Nanobody variants against an actinomycete ester cyclase

The target was an ester cyclase from Actinomycetes: MRGDASVQDANKALARYWFDEGWTRGNVGVADRVFAPGFLLDGEPVGPEGPRRSVRRRHAAFAGLTVEVGLQIAEGPWVATWFTTRATHVGEFAGIAPTGRTVTSEGVQLWRVEDGLVVEDRNVFDLWKVLSQLGATNRNG

The starting nanobody, numbered sequentially rather than by an antibody scheme, was: QLQLVESGGGLVQAGGSMRLSCAASRNIRGYNIGWHRQAPGKQRELVAKINVFLTGYADSVKGRFTISRDNTKNTVYLQMNSLKVEDTAVYYCAAVNGSSHKLYWGQGTQVTVSS

This is the structural model for those sequences.
């Protein structure tokens, strides 16, 4: 007997897979198996290359990036994932030269999944928490 | 290129209210927007932040300051109530893009709270 719970569990697993393989491990090649060709990131049609580019950019600035999945809630085609991050600042980020500091932050990823592929992502990530830890608010100008 | 222009600062009596505006030169959807302040001899501190879904405040201003946005005008506001002398500072609007991670600052607006 298949139902919404089985689909919801599969959607949660897909999100965890991307956080583990894409974000944490940097395996951007899996993006074609996760994201639909018409995938929308905050309404922009970027396809799988959008997420690949995002992961590459983050890994260029931050070493040892880990993304831990916390609470997940799913309903119908939607899955929301609360995640936390930890990484070391080793490349230019937001105009800030590498500091060597370890930073942490958190966010929520809201996905819509159709036929096992992510068709839409709305993401909220606390960038000011990162920038504050890097000392961005102490700039002399 | 994103430009940010603050306005609304000036002199206000302690206990008073003031509203700051941050006008952006383009659509700021997808940006993390923050209001920062820097008092003389002090480090610049984040006092309020906003993105598409969430707002946040420094403990020193919770319950007194409110950040909001008007997407039709590409403007972010900081409503400051119950102002105290220690709120005296230059207030800066700042934005960071979620995709490019570029950080943009406005020029600042002076807020002076007199006793």
């Amino acid at each position: 007997m298949r139902g919404d719970a089985s689909v919801q569990d599969a959607n949660k697993a897909l999100a965890r897979y991307w956080f583990d393989e894409g974000w944490t491990r940097g395996n951007v090649g899996v993006a074609d198996r996760v994201f639909a060709p018409g995938f929308l990131l905050d309404g922009e049609p970027v396809g799988p290359e959008g997420p690949r580019r995002s992961v590459r950019r983050r890994h260029a600035a931050f070493a040892g990036l880990t993304v831990e999945v916390g609470l997940q809630i799913a309903e119908g085609p939607w899955v929301a994932t609360w995640f936390t991050t930890r990484a070391t600042h080793v490349g230019e980020f937001a105009g800030i030269a590498p500091t060597g500091r370890t930073v942490t932050s958190e966010g929520v990823q809201l996905w819509r999944v159709e036929d096992g592929l992510v068709v839409e992502d709305r993401n909220v990530f606390d960038l000011w928490k990162v920038l504050s830890q890097l000392g961005a608010t102490n700039r002399n100008g | 290129q994103l430009q940010l222009v603050e306005s609304g600062g000036g002199l206000v009596q302690a206990g008073g209210s003031m509203r700051l505006s941050c006008a952006a030169s383009r659509n700021i959807r997808g940006y993390n927007i923050g209001w920062h302040r820097q008092a003389p001899g002090k480090q610049r501190e984040l006092v309020a932040k906003i993105n598409v879904f969430l707002t946040g405040y420094a403990d020193s201003v919770k319950g007194r300051f409110t950040i909001s946005r008007d997407n039709t005008k590409n403007t972010v506001y900081l409503q400051m109530n119950s102002l105290k002398v220690e709120d005296t500072a230059v207030y800066y609007c700042a934005a960071v893009n979620g995709s490019s991670h570029k950080l943009y600052w406005g020029q600042g607006t002076q807020v002076t709270v007199s006793s």

All structures and effects on binding here were computed rather than measured, and they may be mistaken.

The first variant carried V52Y in CDR2, where the valine had no stable contact with the target. It ranked far higher than the start and became the parent sequence, against which the next variant was judged. The tyrosine hydrogen-bonded to target D42 and lay against D42, R122 and V124. Its ring and hydroxyl probably spanned a gap that valine was too short to fill.

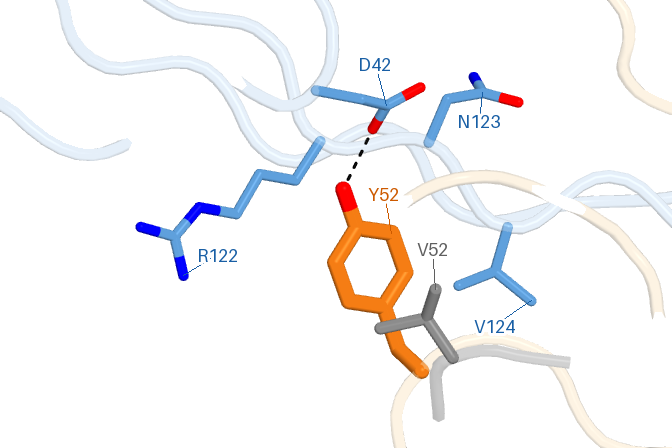
V52Y is shown with the old side chain in gray, the new one in orange, and target D42, R122, N123 and V124 in blue. The close-ups each come from a single predicted structure, whose polar contacts are dashed; the text follows the consensus of the predictions, so the two can differ.

K49L/A95V replaced a CDR2 lysine that formed a salt bridge with target D126 and leaned on W128, along with a CDR3 alanine that only grazed W128. The variant scored far below the parent sequence. The nanobody docked differently, with L49 against target W128 and L131 and V95 making no lasting contact. Losing the salt bridge was a plausible cause, though neither mutation was tested alone.

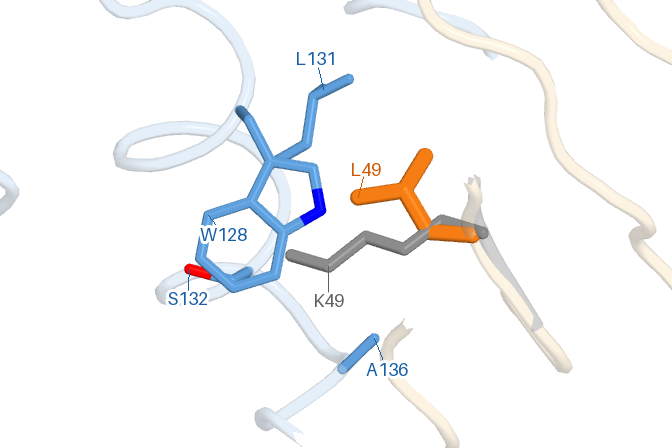
K49L is shown near target W128, L131, S132 and A136, with the earlier binder superimposed on the new pose.

N32Y changed a CDR1 asparagine that rested against target L127 and W128. The result was a much poorer predicted binder. The tyrosine touched target F125 and L127 and hydrogen-bonded to the F125 backbone, but binder Y52 lost its hold on target D42. The larger ring may have displaced the neighbouring loop.

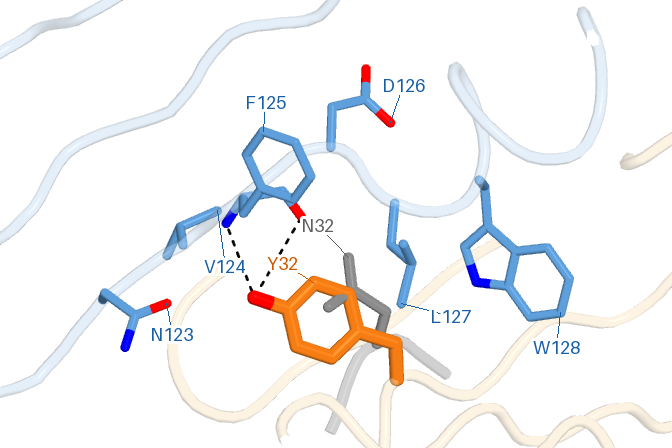
N32Y is shown beside target residues N123 to W128.

Y52N/H101F removed the tyrosine contacting target D42, R122 and V124, and a CDR3 histidine that touched target R57, R58 and F93 and hydrogen-bonded to R58 and the A94 backbone. This pair ranked far lower. N52 only skimmed the target, while F101 kept the histidine's packing and added target L127 but lost the hydrogen bonds. Either site could have contributed to the drop.

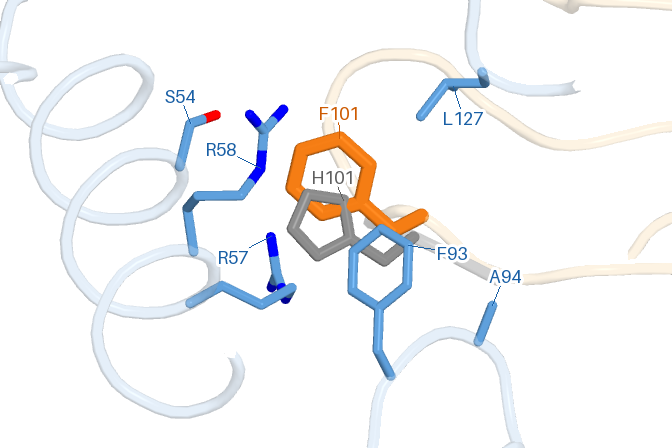
H101F is shown among target R57, R58, F93, A94 and L127.

N51R lengthened a CDR2 residue that sat against target V124. It was predicted to be damaging. The arginine stayed on V124, formed a salt bridge with target D42 and hydrogen-bonded to the N123 backbone. However, binder R29, N32 and Y52 lost contact with target D42, L127 and R122, respectively, so the new charge pair apparently came at its neighbours' expense.

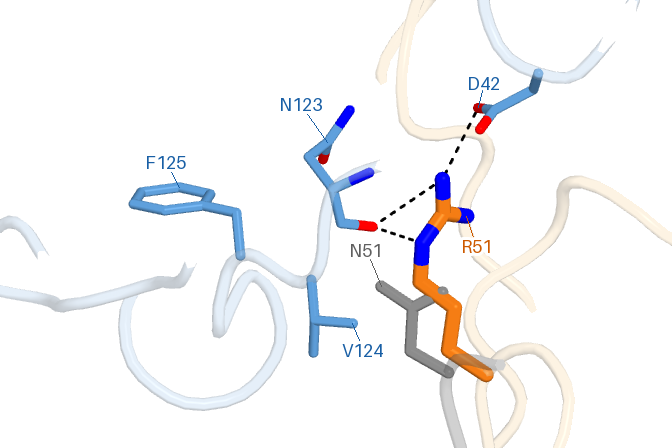
N51R is shown with target D42, N123, V124 and F125.

R29Q/N32Y altered two CDR1 residues, the arginine touching target D42 and the asparagine touching target L127 and W128. It scored far below the parent sequence. Q29 made no stable contact, Y32 again bonded to the target F125 backbone, and binder Y52 no longer lay against target D42. N32Y alone had caused a large drop, so the effect of R29Q remained unclear.

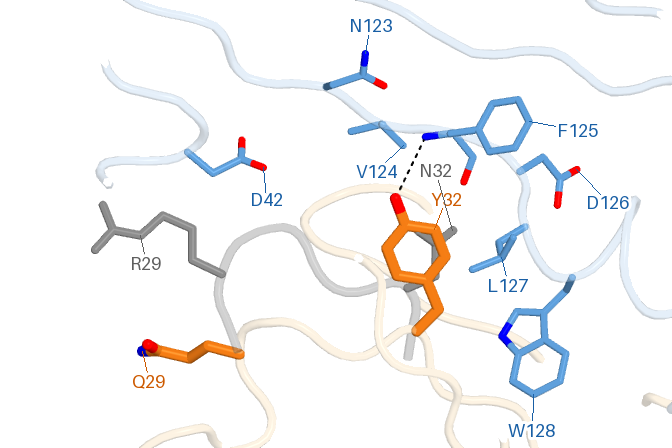
R29Q and N32Y are shown with target D42 and N123 to W128.

Y52H/S100W exchanged the tyrosine at target D42, R122 and V124 for a smaller ring, and enlarged a CDR3 serine that brushed target R57. The variant ranked much lower. It could not be placed reliably on the target, so no contacts were available to explain the result.

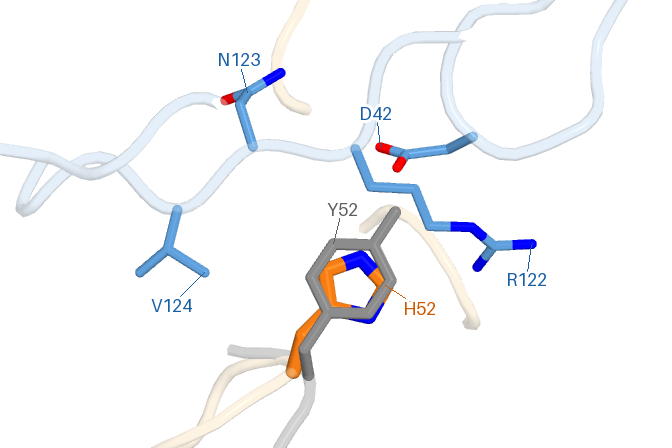
Y52H is shown with target D42, R122, N123 and V124.

In A94D/G98F, both mutations fell in CDR3. The alanine lay against target W128, and the glycine lightly touched target S54, R58 and L127. The pair was predicted to be severely damaging, and its docking was uncertain. Burying a charge against tryptophan could have been costly, as could putting a large ring in place of glycine.

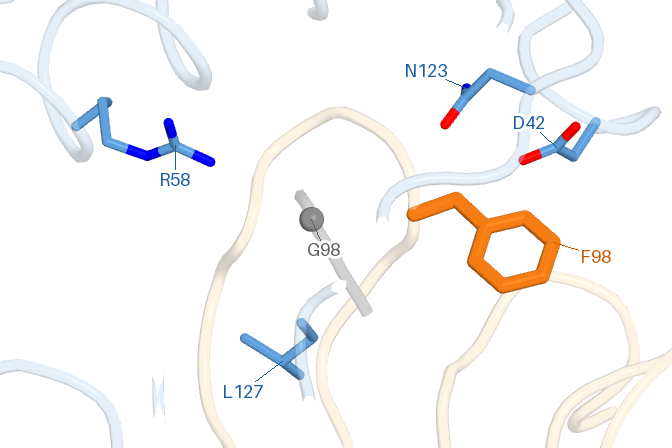
G98F is shown with target D42, R58, N123 and L127.

N32W/G98V enlarged the asparagine beside target L127 and W128 and the same lightly engaged glycine. It was a far poorer predicted binder. W32 spread along target V124 to W128, hydrogen-bonding to F125 and W128, and V98 met target L127. Yet binder Y52 lost its hydrogen bond to target D42, as it had with N32Y alone. Extra contact at position 32 may again have disturbed CDR2, although G98V could have shared the blame.

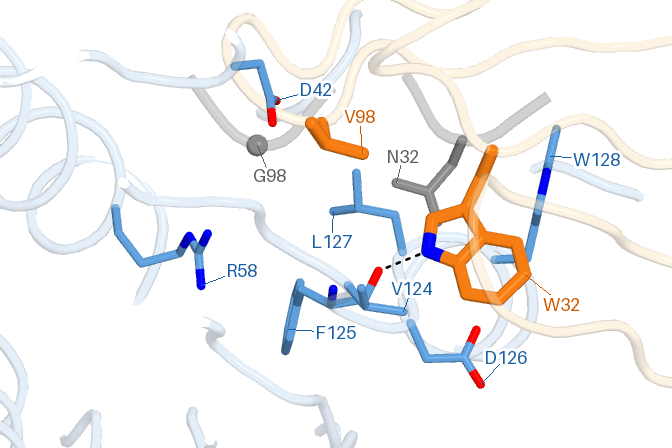
N32W and G98V are shown with target D42, R58 and V124 to W128.

Y52N, on its own, replaced the tyrosine that bonded to target D42 and covered R122 and V124. It ranked far lower than the parent sequence. The asparagine still hydrogen-bonded to D42, but the ring's packing was gone, and binder L54 left target V124. This suggested that a hydrogen bond was insufficient here and that much of tyrosine's value lay in its large ring.

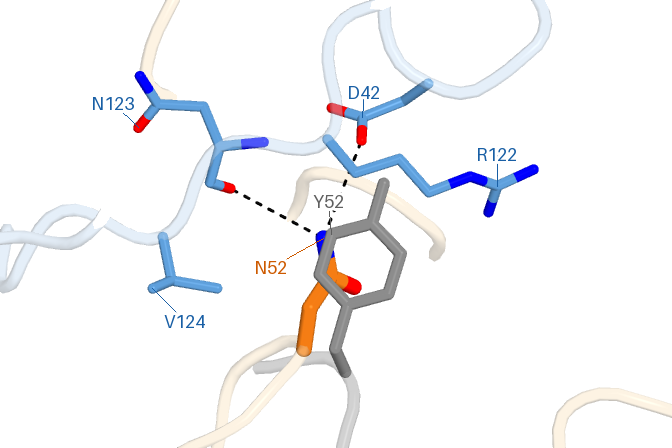
Y52N is shown beside target D42, R122, N123 and V124.

N32P/G34E changed the CDR1 asparagine at target L127 and W128 and a nearby glycine that just reached W128. The variant scored far lower, and no dependable binding mode emerged. Proline lacks a backbone hydrogen-bond donor and glutamate adds bulk and charge near the tryptophan, but these were only possible explanations.

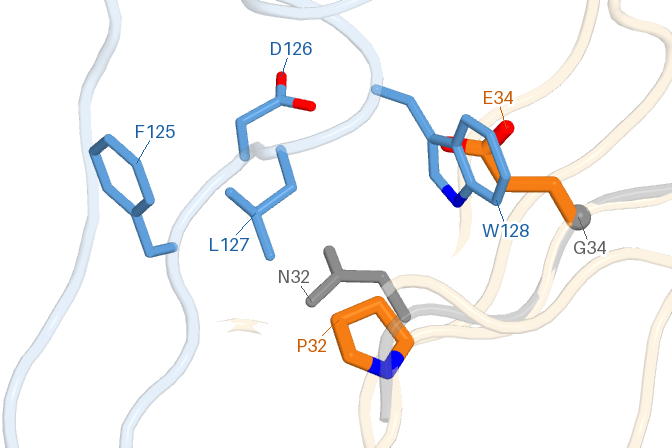
N32P and G34E are shown near target F125 to W128, with the variant superimposed on the earlier design's pose.

L54V/S99D shortened a CDR2 leucine on target V124 and replaced a CDR3 serine whose backbone hydrogen-bonded to target R57. It ranked higher and became the new parent sequence, with Y52 retained. V54 still touched target V124. D99 kept the backbone bond and added a salt bridge to target R57, a hydrogen bond to S54 and contact with L41. Pairing an acid with the arginine plausibly helped, though the two mutations were never separated.

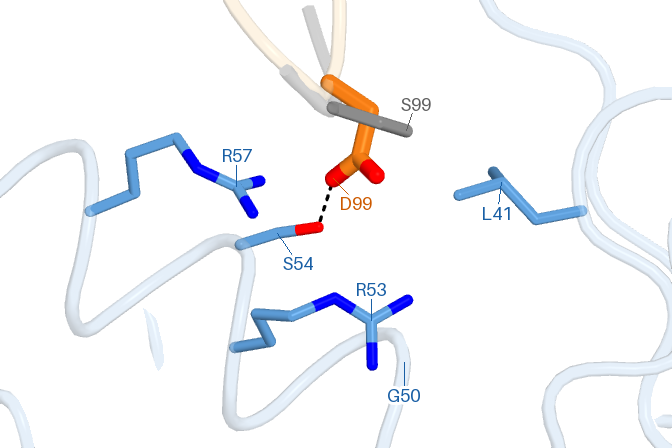
S99D is shown with target L41, R53, S54 and R57.

N32Y was then made in this background, where the asparagine touched target L127 and W128 and bonded to W128 through its backbone. The variant scored below its parent sequence. Y32 kept that bond and again engaged target F125. Binder D99 gained a salt bridge to target R53 but left L41, and binder H101 traded packing against target R58 for A94. The ring seemed once more to shift contacts well beyond its own site.

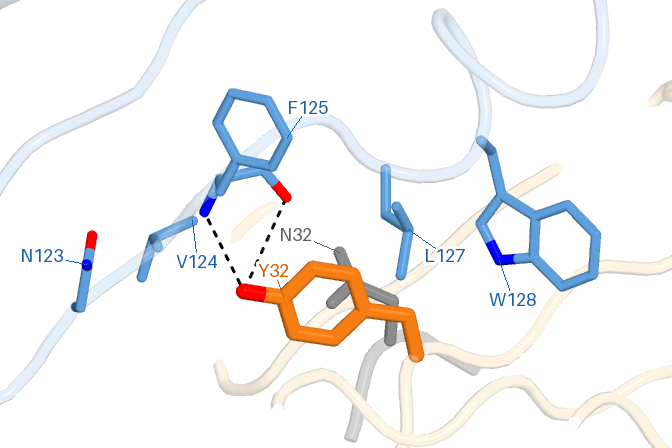
N32Y is shown with target N123, V124, F125, L127 and W128.

N97H/G98R changed adjacent CDR3 residues, an asparagine that grazed target L127 and a glycine whose backbone bonded to target R58. The pair was predicted to be advantageous and was carried forward into the parent sequence. H97 remained marginal, whereas R98 formed a salt bridge with target D42. That charge pair may have outweighed binder N32's lost contact with target W128, but a contribution from H97 could not be excluded.

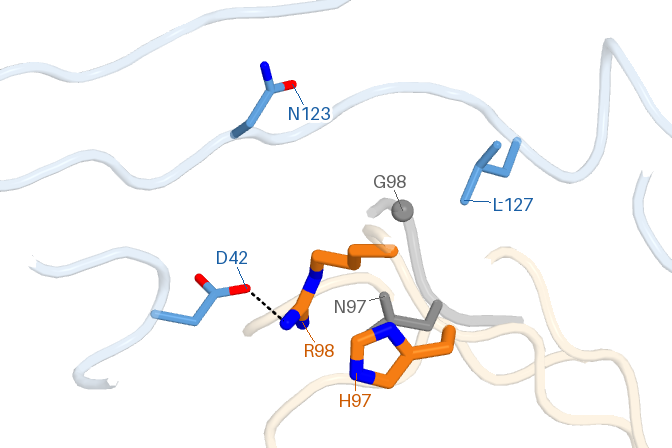
N97H and G98R are shown with target D42, N123 and L127.

N51D/R98E put acids in place of the asparagine on target V124 and the arginine paired with target D42. This gave a poorer predicted binder. D51 stayed on target V124, while E98 touched target L127 and brought its negative charge close to D42. Repulsion in place of attraction was a likely factor, with the share of N51D unknown.

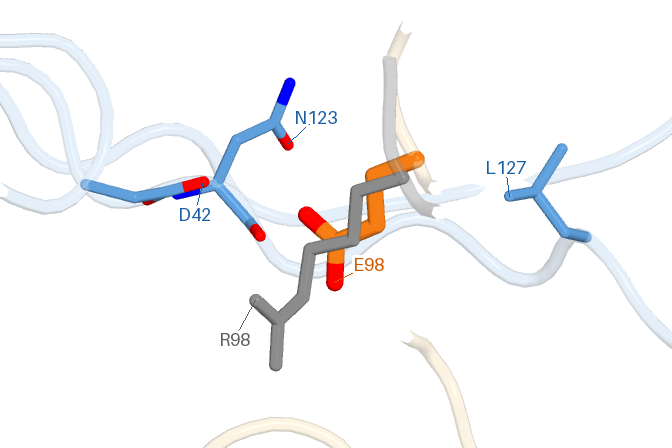
R98E is shown with target D42, N123 and L127.

A94N replaced the binder's small CDR3 alanine lying against target W128. It ranked far lower. The asparagine still touched W128, and the contacts did not explain the drop. One possibility was that a larger, polar group fitted poorly against the ring and found no hydrogen-bond partner, which would also agree with the A94D variant.

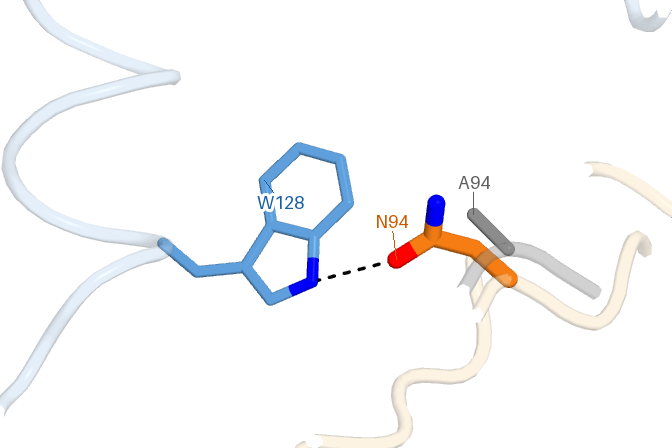
A94N is shown beside target W128.

R98H/S100L replaced the arginine paired with target D42 and the serine at the edge of target R57. The variant scored below the parent sequence. H98 hydrogen-bonded to target D42, touched N123 and bonded through its backbone to R58, while L100 stayed peripheral. A mostly neutral histidine was probably an incomplete substitute for arginine, although an exposed leucine might also have carried a cost.

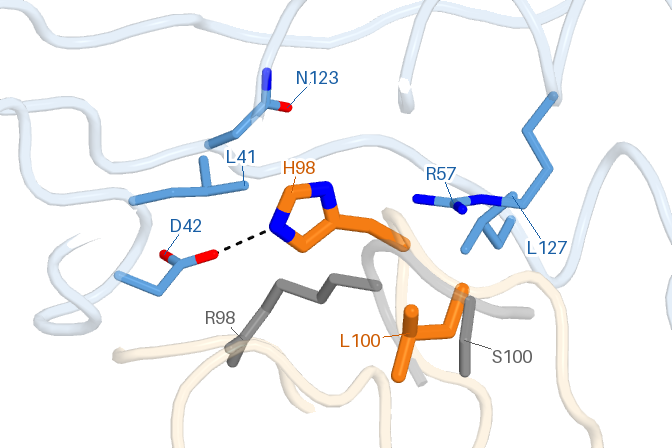
R98H and S100L are shown with target L41, D42, R57, N123 and L127.

D99E lengthened the acid that touched target L41, hydrogen-bonded to S54 and formed a salt bridge with R57. It was predicted to be tolerated, ranking about level, and the parent sequence was kept. Glutamate preserved the L41 and S54 contacts and the backbone bond to R57, but not the salt bridge. That bridge therefore seemed dispensable, at least with an acid still nearby.

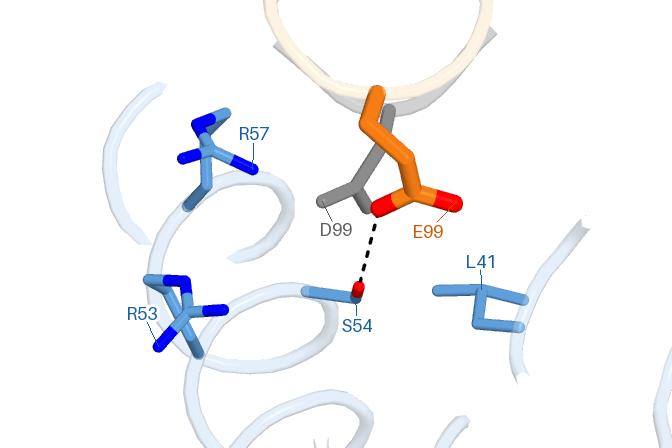
D99E is shown with target L41, R53, S54 and R57.

The best design overall was V52Y/L54V/N97H/G98R/S99D, which ranked far above the start and had a confidently predicted interface. Its sequence was: QLQLVESGGGLVQAGGSMRLSCAASRNIRGYNIGWHRQAPGKQRELVAKINYFVTGYADSVKGRFTISRDNTKNTVYLQMNSLKVEDTAVYYCAAVHRDSHKLYWGQGTQVTVSS

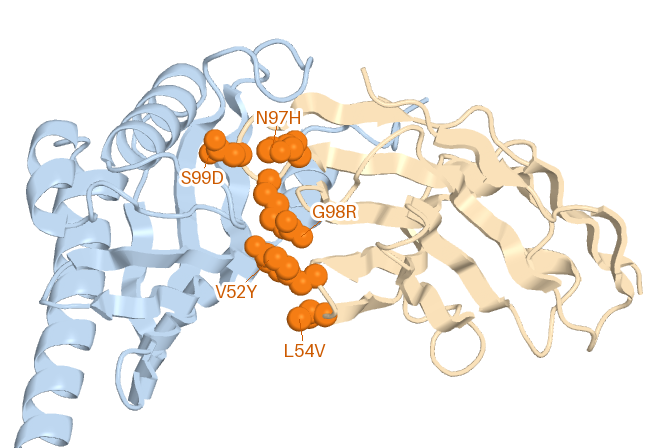
The whole final complex is shown with the target in pale blue, the binder in pale orange and the side chains that differ from the start as orange spheres.

The predictions favored a binder that surrounded target W128 with framework H36 and L46 and the nonpolar CDR3 residues A94, V96 and L103, while binder K49 lay against the same ring and paired with target D126. They strongly favored tyrosine at binder position 52, long enough to bond to target D42 and broad enough to cover R122 and V124, with binder N51 and V54 also on V124. On evidence drawn mostly from paired mutations, they favored complementary charges in CDR3: arginine at 98 facing target D42, and either acid at 99 near target S54 and R57. Binder H101 supplied both a hydrogen bond to target R58 and a ring against F93 and L127.

The predictions disfavored large aromatic residues at binder position 32, a larger polar residue at 94, arginine at 51 and smaller substitutes for Y52. Less directly, they argued against removing K49 or placing an acid at 98. New contacts tended to go unrewarded when they disturbed those already in place.